# Antibody Fv Candidates Against an Actinomycetota Adenine Phosphoribosyltransferase

## Target and binding site

The target was adenine phosphoribosyltransferase from Actinomycetota, an enzyme that salvages adenine by converting it to AMP. The sequence used may be one domain of the protein. All structures were modelled, and all outcomes rest on computed interface predictions rather than measured affinities.

Target sequence: MTSLRPEDFATTPDWPKPGVLFYDIGPVMRDAALLATTTGELIDLSRELVGDVDYVVAPEARGFLFGPALAVALGAGFIPARKPDKLPPKTSSADYALEYGVEQLHIHDHELDGARVLIHDDLLATGGTACALVELMSRAGAVAVGASFVSEIPSLAGREALAELPVAALVTLG

The binder was an antibody Fv, a VH and VL pair, with each chain numbered sequentially from its first residue.

Starting design: VH: QVQLVQSGAEVKKPGSSVKVSCKASGGNSNIRNWFISWVRQAPGQGLEWMGGIWPQYDITNYAQKFQGRVTITADESTSTAYMELSSLRSEDTAVYYCARNQAPVPMDVWGQGTTVTVSS VL: DIQMTQSPSSVSTSVGDRVTITCRASQDINEYVAWYQQKPGKAPKLLIYDADILHSGVPSRFSGSGSGTDFTLTISTLQPEDFATYYCQQDNEYPWTFGGGTKVDIK

The site on the target combined a strand segment (Thr11 to Pro13), the loop that follows it (Asp14 to Val20), strand residues Leu21 and Tyr23, a loop at Ala125 and Thr126, and a C-terminal region containing Ile153, Ser155, Leu156 and Gly174. Lys17 supplied positive charge, while Pro13, Pro18, Leu21 and Leu156 offered nonpolar surface.

In the starting model, VH Trp54 packed across Pro13, Asp14, Gly19, Val20 and Leu21 and hydrogen-bonded to Asp14. VH Tyr57 held Thr11 and Pro13, and CDR-H3 lay over Gly19 to Leu21 and Leu156. On the other chain, VL Asp50 and Asp91 formed salt bridges with Lys17, Tyr94 bonded to Asp14 and to the backbone of Gly19, and Trp96 covered Pro18 and Gly19.

## VL N92D

The first candidate replaced Asn92 in CDR-L3 with aspartate. The asparagine had only grazed target Pro18. Benchmarked against the starting design, the N92D variant was predicted to rank equally for binding. Asp92 made the same marginal contact with Pro18, and a hydrogen bond from VH Tyr57 to the backbone of Thr11 disappeared from the model. The added charge probably mattered little because the nearest target residue, a proline, carries none. The starting design remained the running best.

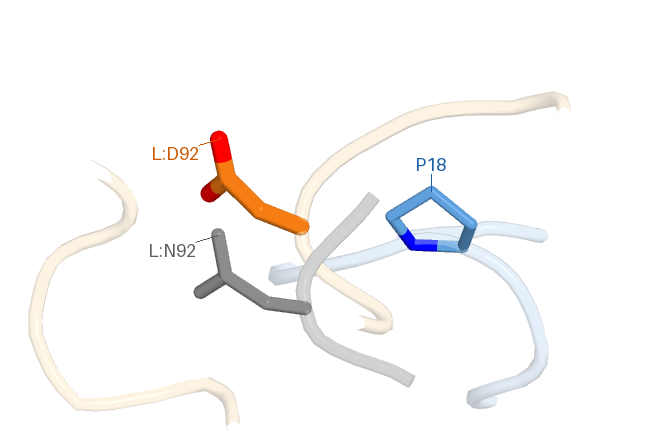
Close-up of VL N92D beside target Pro18, with the old side chain in gray, the new one in orange and the target residue in blue. Here and below, any dashes link polar atoms that lie close in one sampled model; the discussion ignores those that don't recur across predictions.

## VH Q56R

This substitution exchanged Gln56 in CDR-H2 for arginine. The glutamine had hydrogen-bonded to target Thr11. With Q56R, binding was predicted to improve. Arg56 packed against Thr11 instead of hydrogen-bonding to it, and neighbouring VH Tyr57 gained packing on Leu21. The longer side chain may simply have covered more of the strand edge, which would outweigh the lost hydrogen bond. The candidate became the running best.

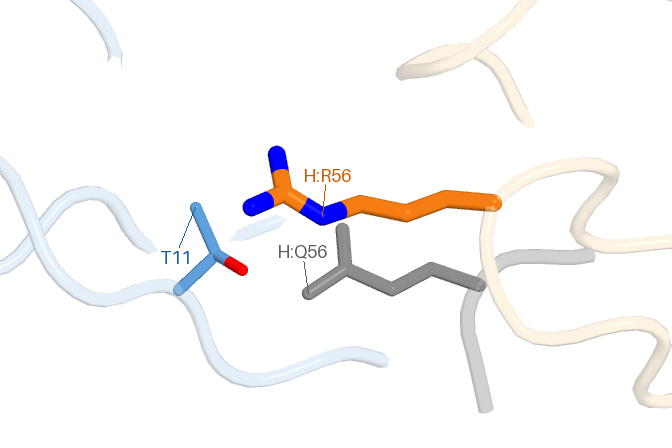
Close-up of VH Q56R and target Thr11.

## VH P104F

Pro104 in CDR-H3, which had packed on target Leu156, was replaced with phenylalanine. Relative to the running best, P104F was predicted to favor complex formation with the target. Phe104 kept Leu156 and also reached Val20, Ala125 and Thr126, while VH Ala103 lost its packing on Val20. The likely reason is size: a large aromatic ring can bury more of this mostly nonpolar surface than a proline can. P104F was carried forward.

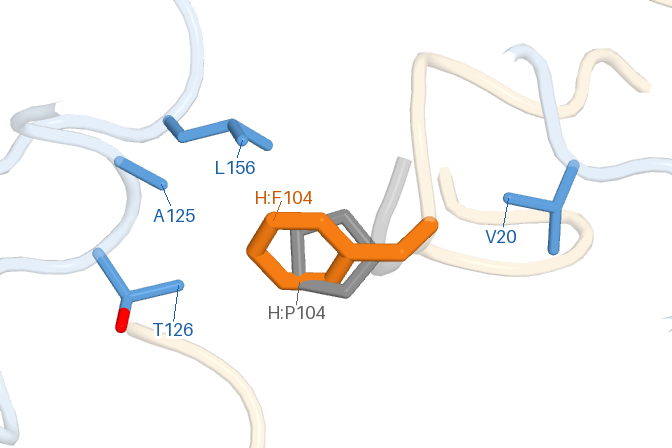
Close-up of VH P104F with target residues Val20, Ala125, Thr126 and Leu156.

## VH N28G/Q102V

Two VH substitutions were made together. Asn28 in CDR-H1 was at the margin of the interface, grazing target Gly174, and became glycine. Gln102 in CDR-H3 hydrogen-bonded to target Ser155 and became valine. Benchmarked against the running best, the N28G/Q102V variant was predicted to rank higher for binding. Gly28 had no lasting contact with the target, whereas Val102 packed on Leu156. Around them, VH Val2 came to rest on Ser155, and VH Arg100 hydrogen-bonded to both the side chain and the backbone of Ser155. Phe104 lost its contact with Val20. Valine suits a leucine neighbour, and Arg100 appeared to take over the polar role at Ser155, but the pair was not separated, so neither substitution can be credited alone. Both were kept in the new running best.

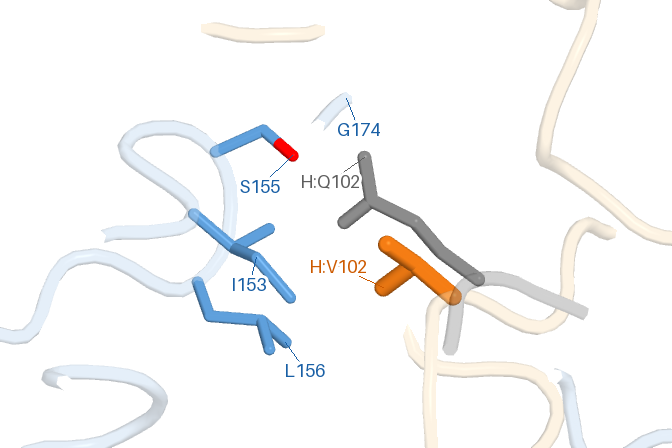
Close-up of VH Q102V with target residues Ile153, Ser155, Leu156 and Gly174.

## VH F35M

Phe35 in CDR-H1 had packed on target Gly19, and this candidate put methionine in its place. With F35M, binding was predicted to hold steady. Met35 made only a light contact with Gly19, and a hydrogen bond between VH Asn33 and target Tyr23 was lost. These losses would suggest a weaker interface, so the contacts do not explain the even ranking. The running best was unchanged.

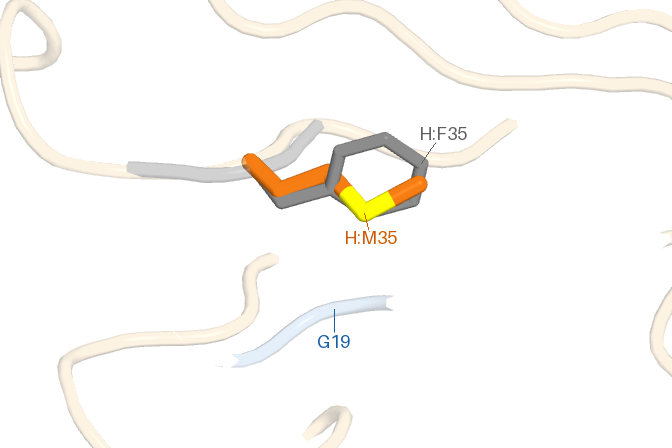
Close-up of VH F35M and target Gly19.

## VH A103I/VL N92T

This candidate changed both chains. VH Ala103 in CDR-H3, whose backbone hydrogen-bonded with the backbone of target Leu21, became isoleucine, and VL Asn92, still at the edge of Pro18, became threonine. Relative to the running best, A103I/N92T was predicted to disfavor complex formation with the target. Ile103 retained the backbone pairing and added packing on Tyr23, Ile153, Leu173 and Gly174, while Thr92 touched Pro18 as lightly as before. Elsewhere, Val2 left Ser155, Asn33 lost its hydrogen bond to Tyr23, and Arg100 lost its bond to the backbone of Ser155. One reading is that the bulkier isoleucine disturbed its neighbours, although the two substitutions were not tested apart. Neither was retained.

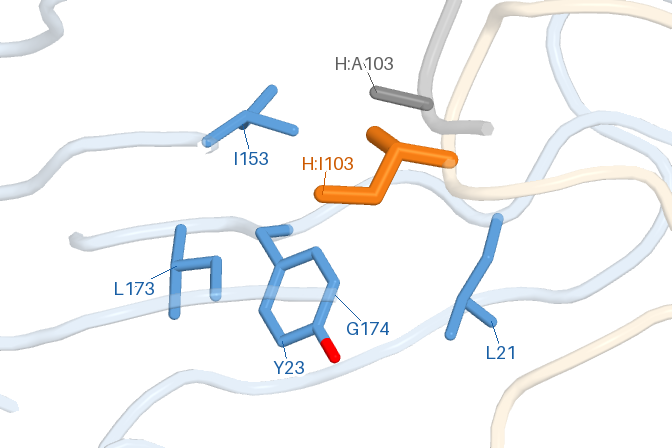
Close-up of VH A103I with target residues Leu21, Tyr23, Ile153, Leu173 and Gly174.

## VH Y57F/VL L54G

VH Tyr57 in CDR-H2 hydrogen-bonded to target Thr11 and packed on Pro13 and Leu21; it was changed to phenylalanine. VL Leu54 in CDR-L2, which had no lasting target contact, was changed to glycine. Benchmarked against the running best, the Y57F/L54G variant was predicted to rank equally for binding. Phe57 kept the packing on Pro13 and Leu21 but, lacking a hydroxyl, lost the bond to Thr11. Gly54 lightly touched target Tyr96, and the hydrogen bond from VH Asn33 to Tyr23 was also missing. The preserved aromatic packing may have carried most of the value at position 57, though the second substitution could have masked a small effect. The running best stood.

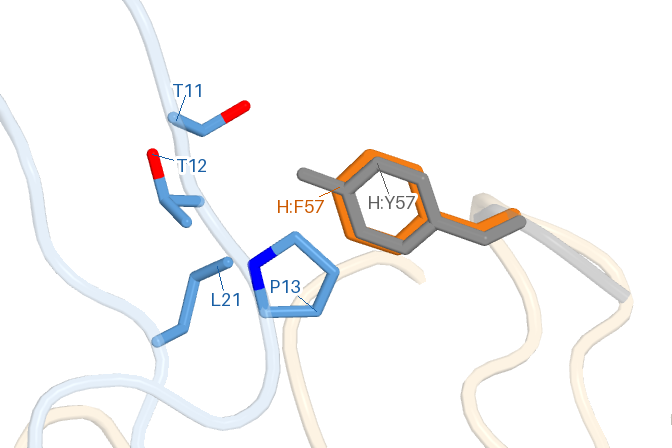
Close-up of VH Y57F with target residues Thr11, Thr12, Pro13 and Leu21.

## VH N33D

Asn33 in CDR-H1, which packed on target Leu21 and hydrogen-bonded to Tyr23, was replaced with aspartate. With N33D, binding was predicted to improve. Asp33 kept both interactions and added packing on Tyr23 and Gly174. A negatively charged carboxylate can bond strongly to a tyrosine hydroxyl, which probably favored aspartate over the similarly sized asparagine. N33D entered the running best.

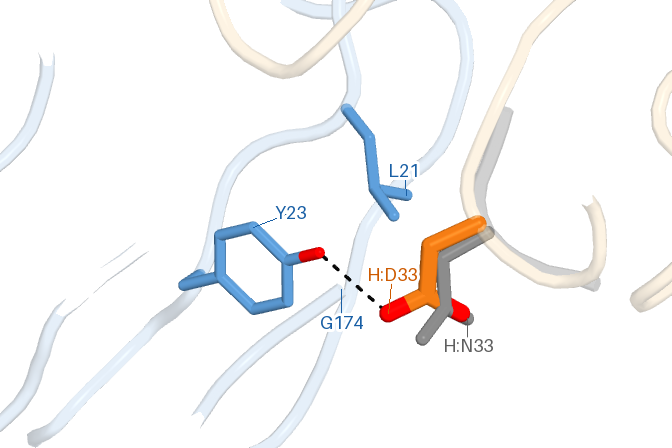
Close-up of VH N33D with target residues Leu21, Tyr23 and Gly174.

## VL D91E

Asp91 in CDR-L3 packed on target Lys17 and formed a salt bridge with it. The substitution lengthened this side chain to glutamate. Relative to the running best, D91E was predicted to leave complex formation with the target unaffected. Glu91 reproduced both the packing and the salt bridge, which suggests that the negative charge mattered more than the exact side-chain length. Asp91 stayed in the running best.

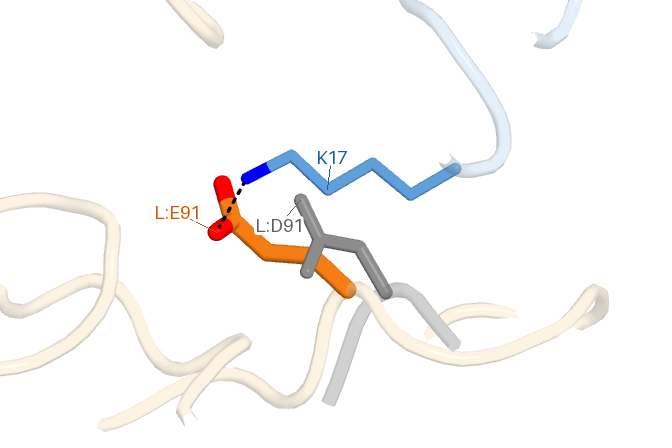
Close-up of VL D91E and target Lys17.

## VH R56I/VL D91T

Here VH Arg56, packed on target Thr11, became isoleucine, and VL Asp91, salt-bridged to Lys17, became threonine. Benchmarked against the running best, the R56I/D91T variant was predicted to rank lower for binding. Ile56 still packed on Thr11, but Thr91 offered Lys17 only a hydrogen bond. VH Phe35 lost Gly19 and Tyr57 lost Leu21, while Tyr57 gained a bond to the backbone of Thr11 and Phe104 gained packing on Thr126. Loss of the charge pairing with Lys17 is a plausible cause, but removal of Arg56 could also have contributed. Both original residues were kept.

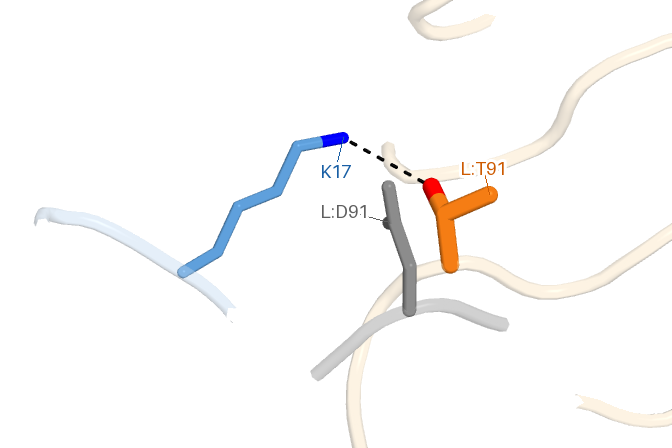
Close-up of VL D91T and target Lys17.

## VL E93V

Glu93 in CDR-L3 had only brushed target Pro18, and valine replaced it. With E93V, binding was predicted to hold steady. Val93 made the same slight contact, consistent with a peripheral position where neither charge nor a nonpolar side chain had much to act on. The running best did not change.

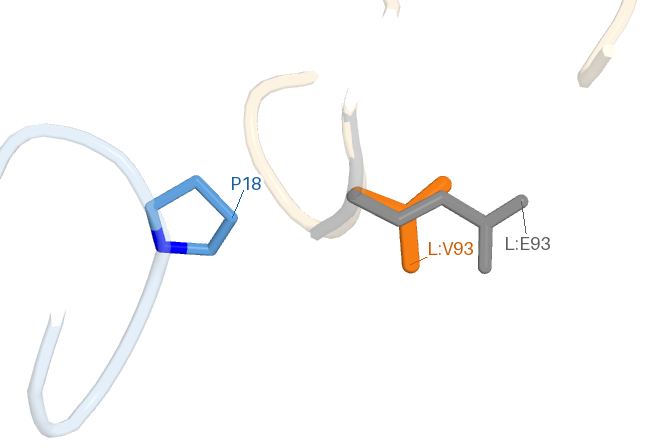
Close-up of VL E93V and target Pro18.

## VL W96Y

Trp96 in CDR-L3, packed on target Pro18 and Gly19, was exchanged for tyrosine. Relative to the running best, W96Y was predicted to leave complex formation with the target unaffected. Tyr96 of VL still packed on Pro18 and hydrogen-bonded to its backbone, but no longer packed on Gly19. The new polar contact may have offset the smaller aromatic surface. Trp96 was retained.

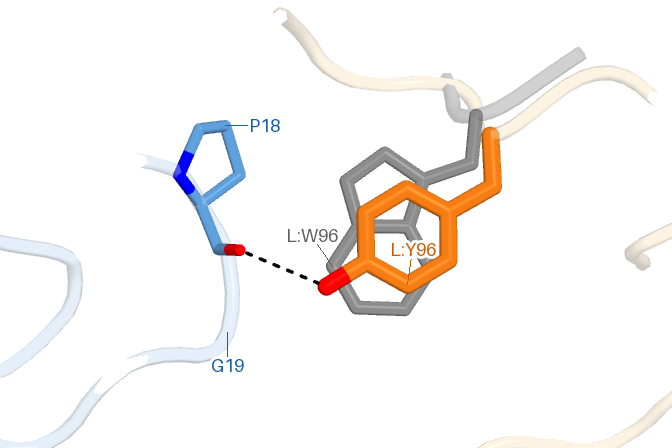
Close-up of VL W96Y with target residues Pro18 and Gly19.

## VL S56T

Ser56 in CDR-L2 sat at the fringe of the interface, near target Thr126, and was changed to threonine. Benchmarked against the running best, the S56T variant was predicted to rank equally for binding. Thr56 made the same faint contact, as might be expected of so small a change at the fringe. The running best was left as it was.

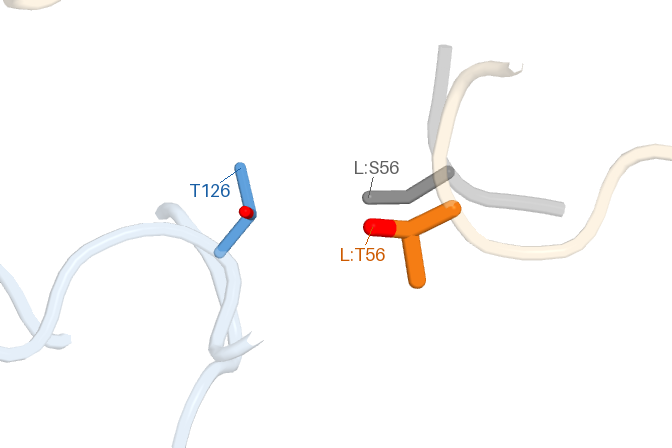
Close-up of VL S56T and target Thr126.

## VH D33I

This candidate returned to CDR-H1 and replaced Asp33 with isoleucine. The aspartate had packed on target Leu21, Tyr23 and Gly174 and hydrogen-bonded to Tyr23. With D33I, binding was predicted to weaken by a large margin. Ile33 still packed on Leu21 and Gly174 but lost both contacts with Tyr23. VH Trp34 also lost its hydrogen bond to the backbone of Gly174, while Arg56 gained one to Thr11. The likely reason is that isoleucine cannot hydrogen-bond through its side chain, leaving the tyrosine hydroxyl without its partner. Asp33 was kept.

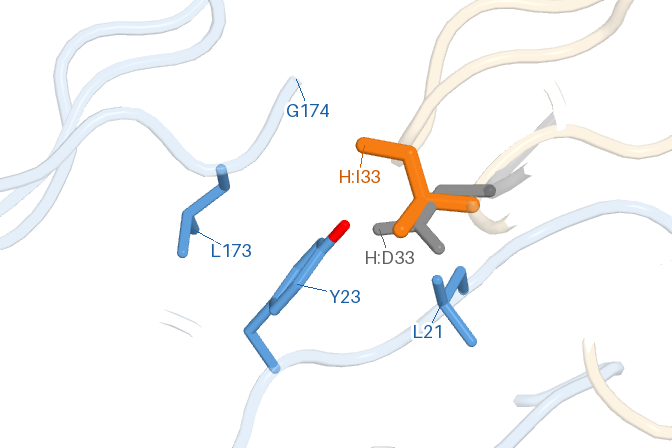
Close-up of VH D33I with target residues Leu21, Tyr23, Leu173 and Gly174.

## Final design

The overall best design carried N28G, N33D, Q56R, Q102V and P104F, all in VH, with VL unchanged. It was predicted to bind far better than the starting design, and its modelled interface was confident.

Final design: VH: QVQLVQSGAEVKKPGSSVKVSCKASGGGSNIRDWFISWVRQAPGQGLEWMGGIWPRYDITNYAQKFQGRVTITADESTSTAYMELSSLRSEDTAVYYCARNVAFVPMDVWGQGTTVTVSS VL: DIQMTQSPSSVSTSVGDRVTITCRASQDINEYVAWYQQKPGKAPKLLIYDADILHSGVPSRFSGSGSGTDFTLTISTLQPEDFATYYCQQDNEYPWTFGGGTKVDIK

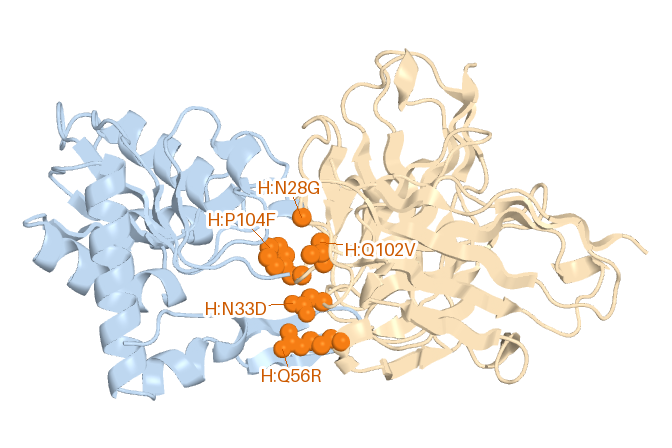
The whole final complex, with the target in pale blue, the binder in pale orange and the side chains that differ from the start shown as orange spheres.

## What this target wants from a binder

The predictions favor a VH-centred interface supported by negative charge from VL. At VH position 33, facing Tyr23, they favor a polar side chain, with aspartate ahead of asparagine and isoleucine far behind. At position 104 they favor a large aromatic residue over proline, against the surface around Leu156 and Ala125. Arginine at position 56 was preferred to glutamine beside Thr11; isoleucine there appeared only in a weaker double variant, so its own effect is unknown.

Valine at position 102 suits Leu156 in the model, but its benefit was never separated from that of glycine at position 28. Position 103 is best left small for now, since isoleucine was tried only in a losing pair. An aromatic residue at position 57 appears sufficient, with the same caution about paired changes, and position 35 accepted either phenylalanine or methionine.

On VL, position 91 should keep an acidic side chain opposite Lys17: aspartate and glutamate were equivalent, while threonine appeared only in a weaker pair. Position 96 accepted tryptophan or tyrosine over Pro18. Single changes at the fringe positions 56, 92 and 93 brought no predicted gain. VH Trp54 and VL Asp50 and Tyr94 made prominent contacts in both the starting and final models but were never varied, so keeping them is a prudent choice rather than a tested one.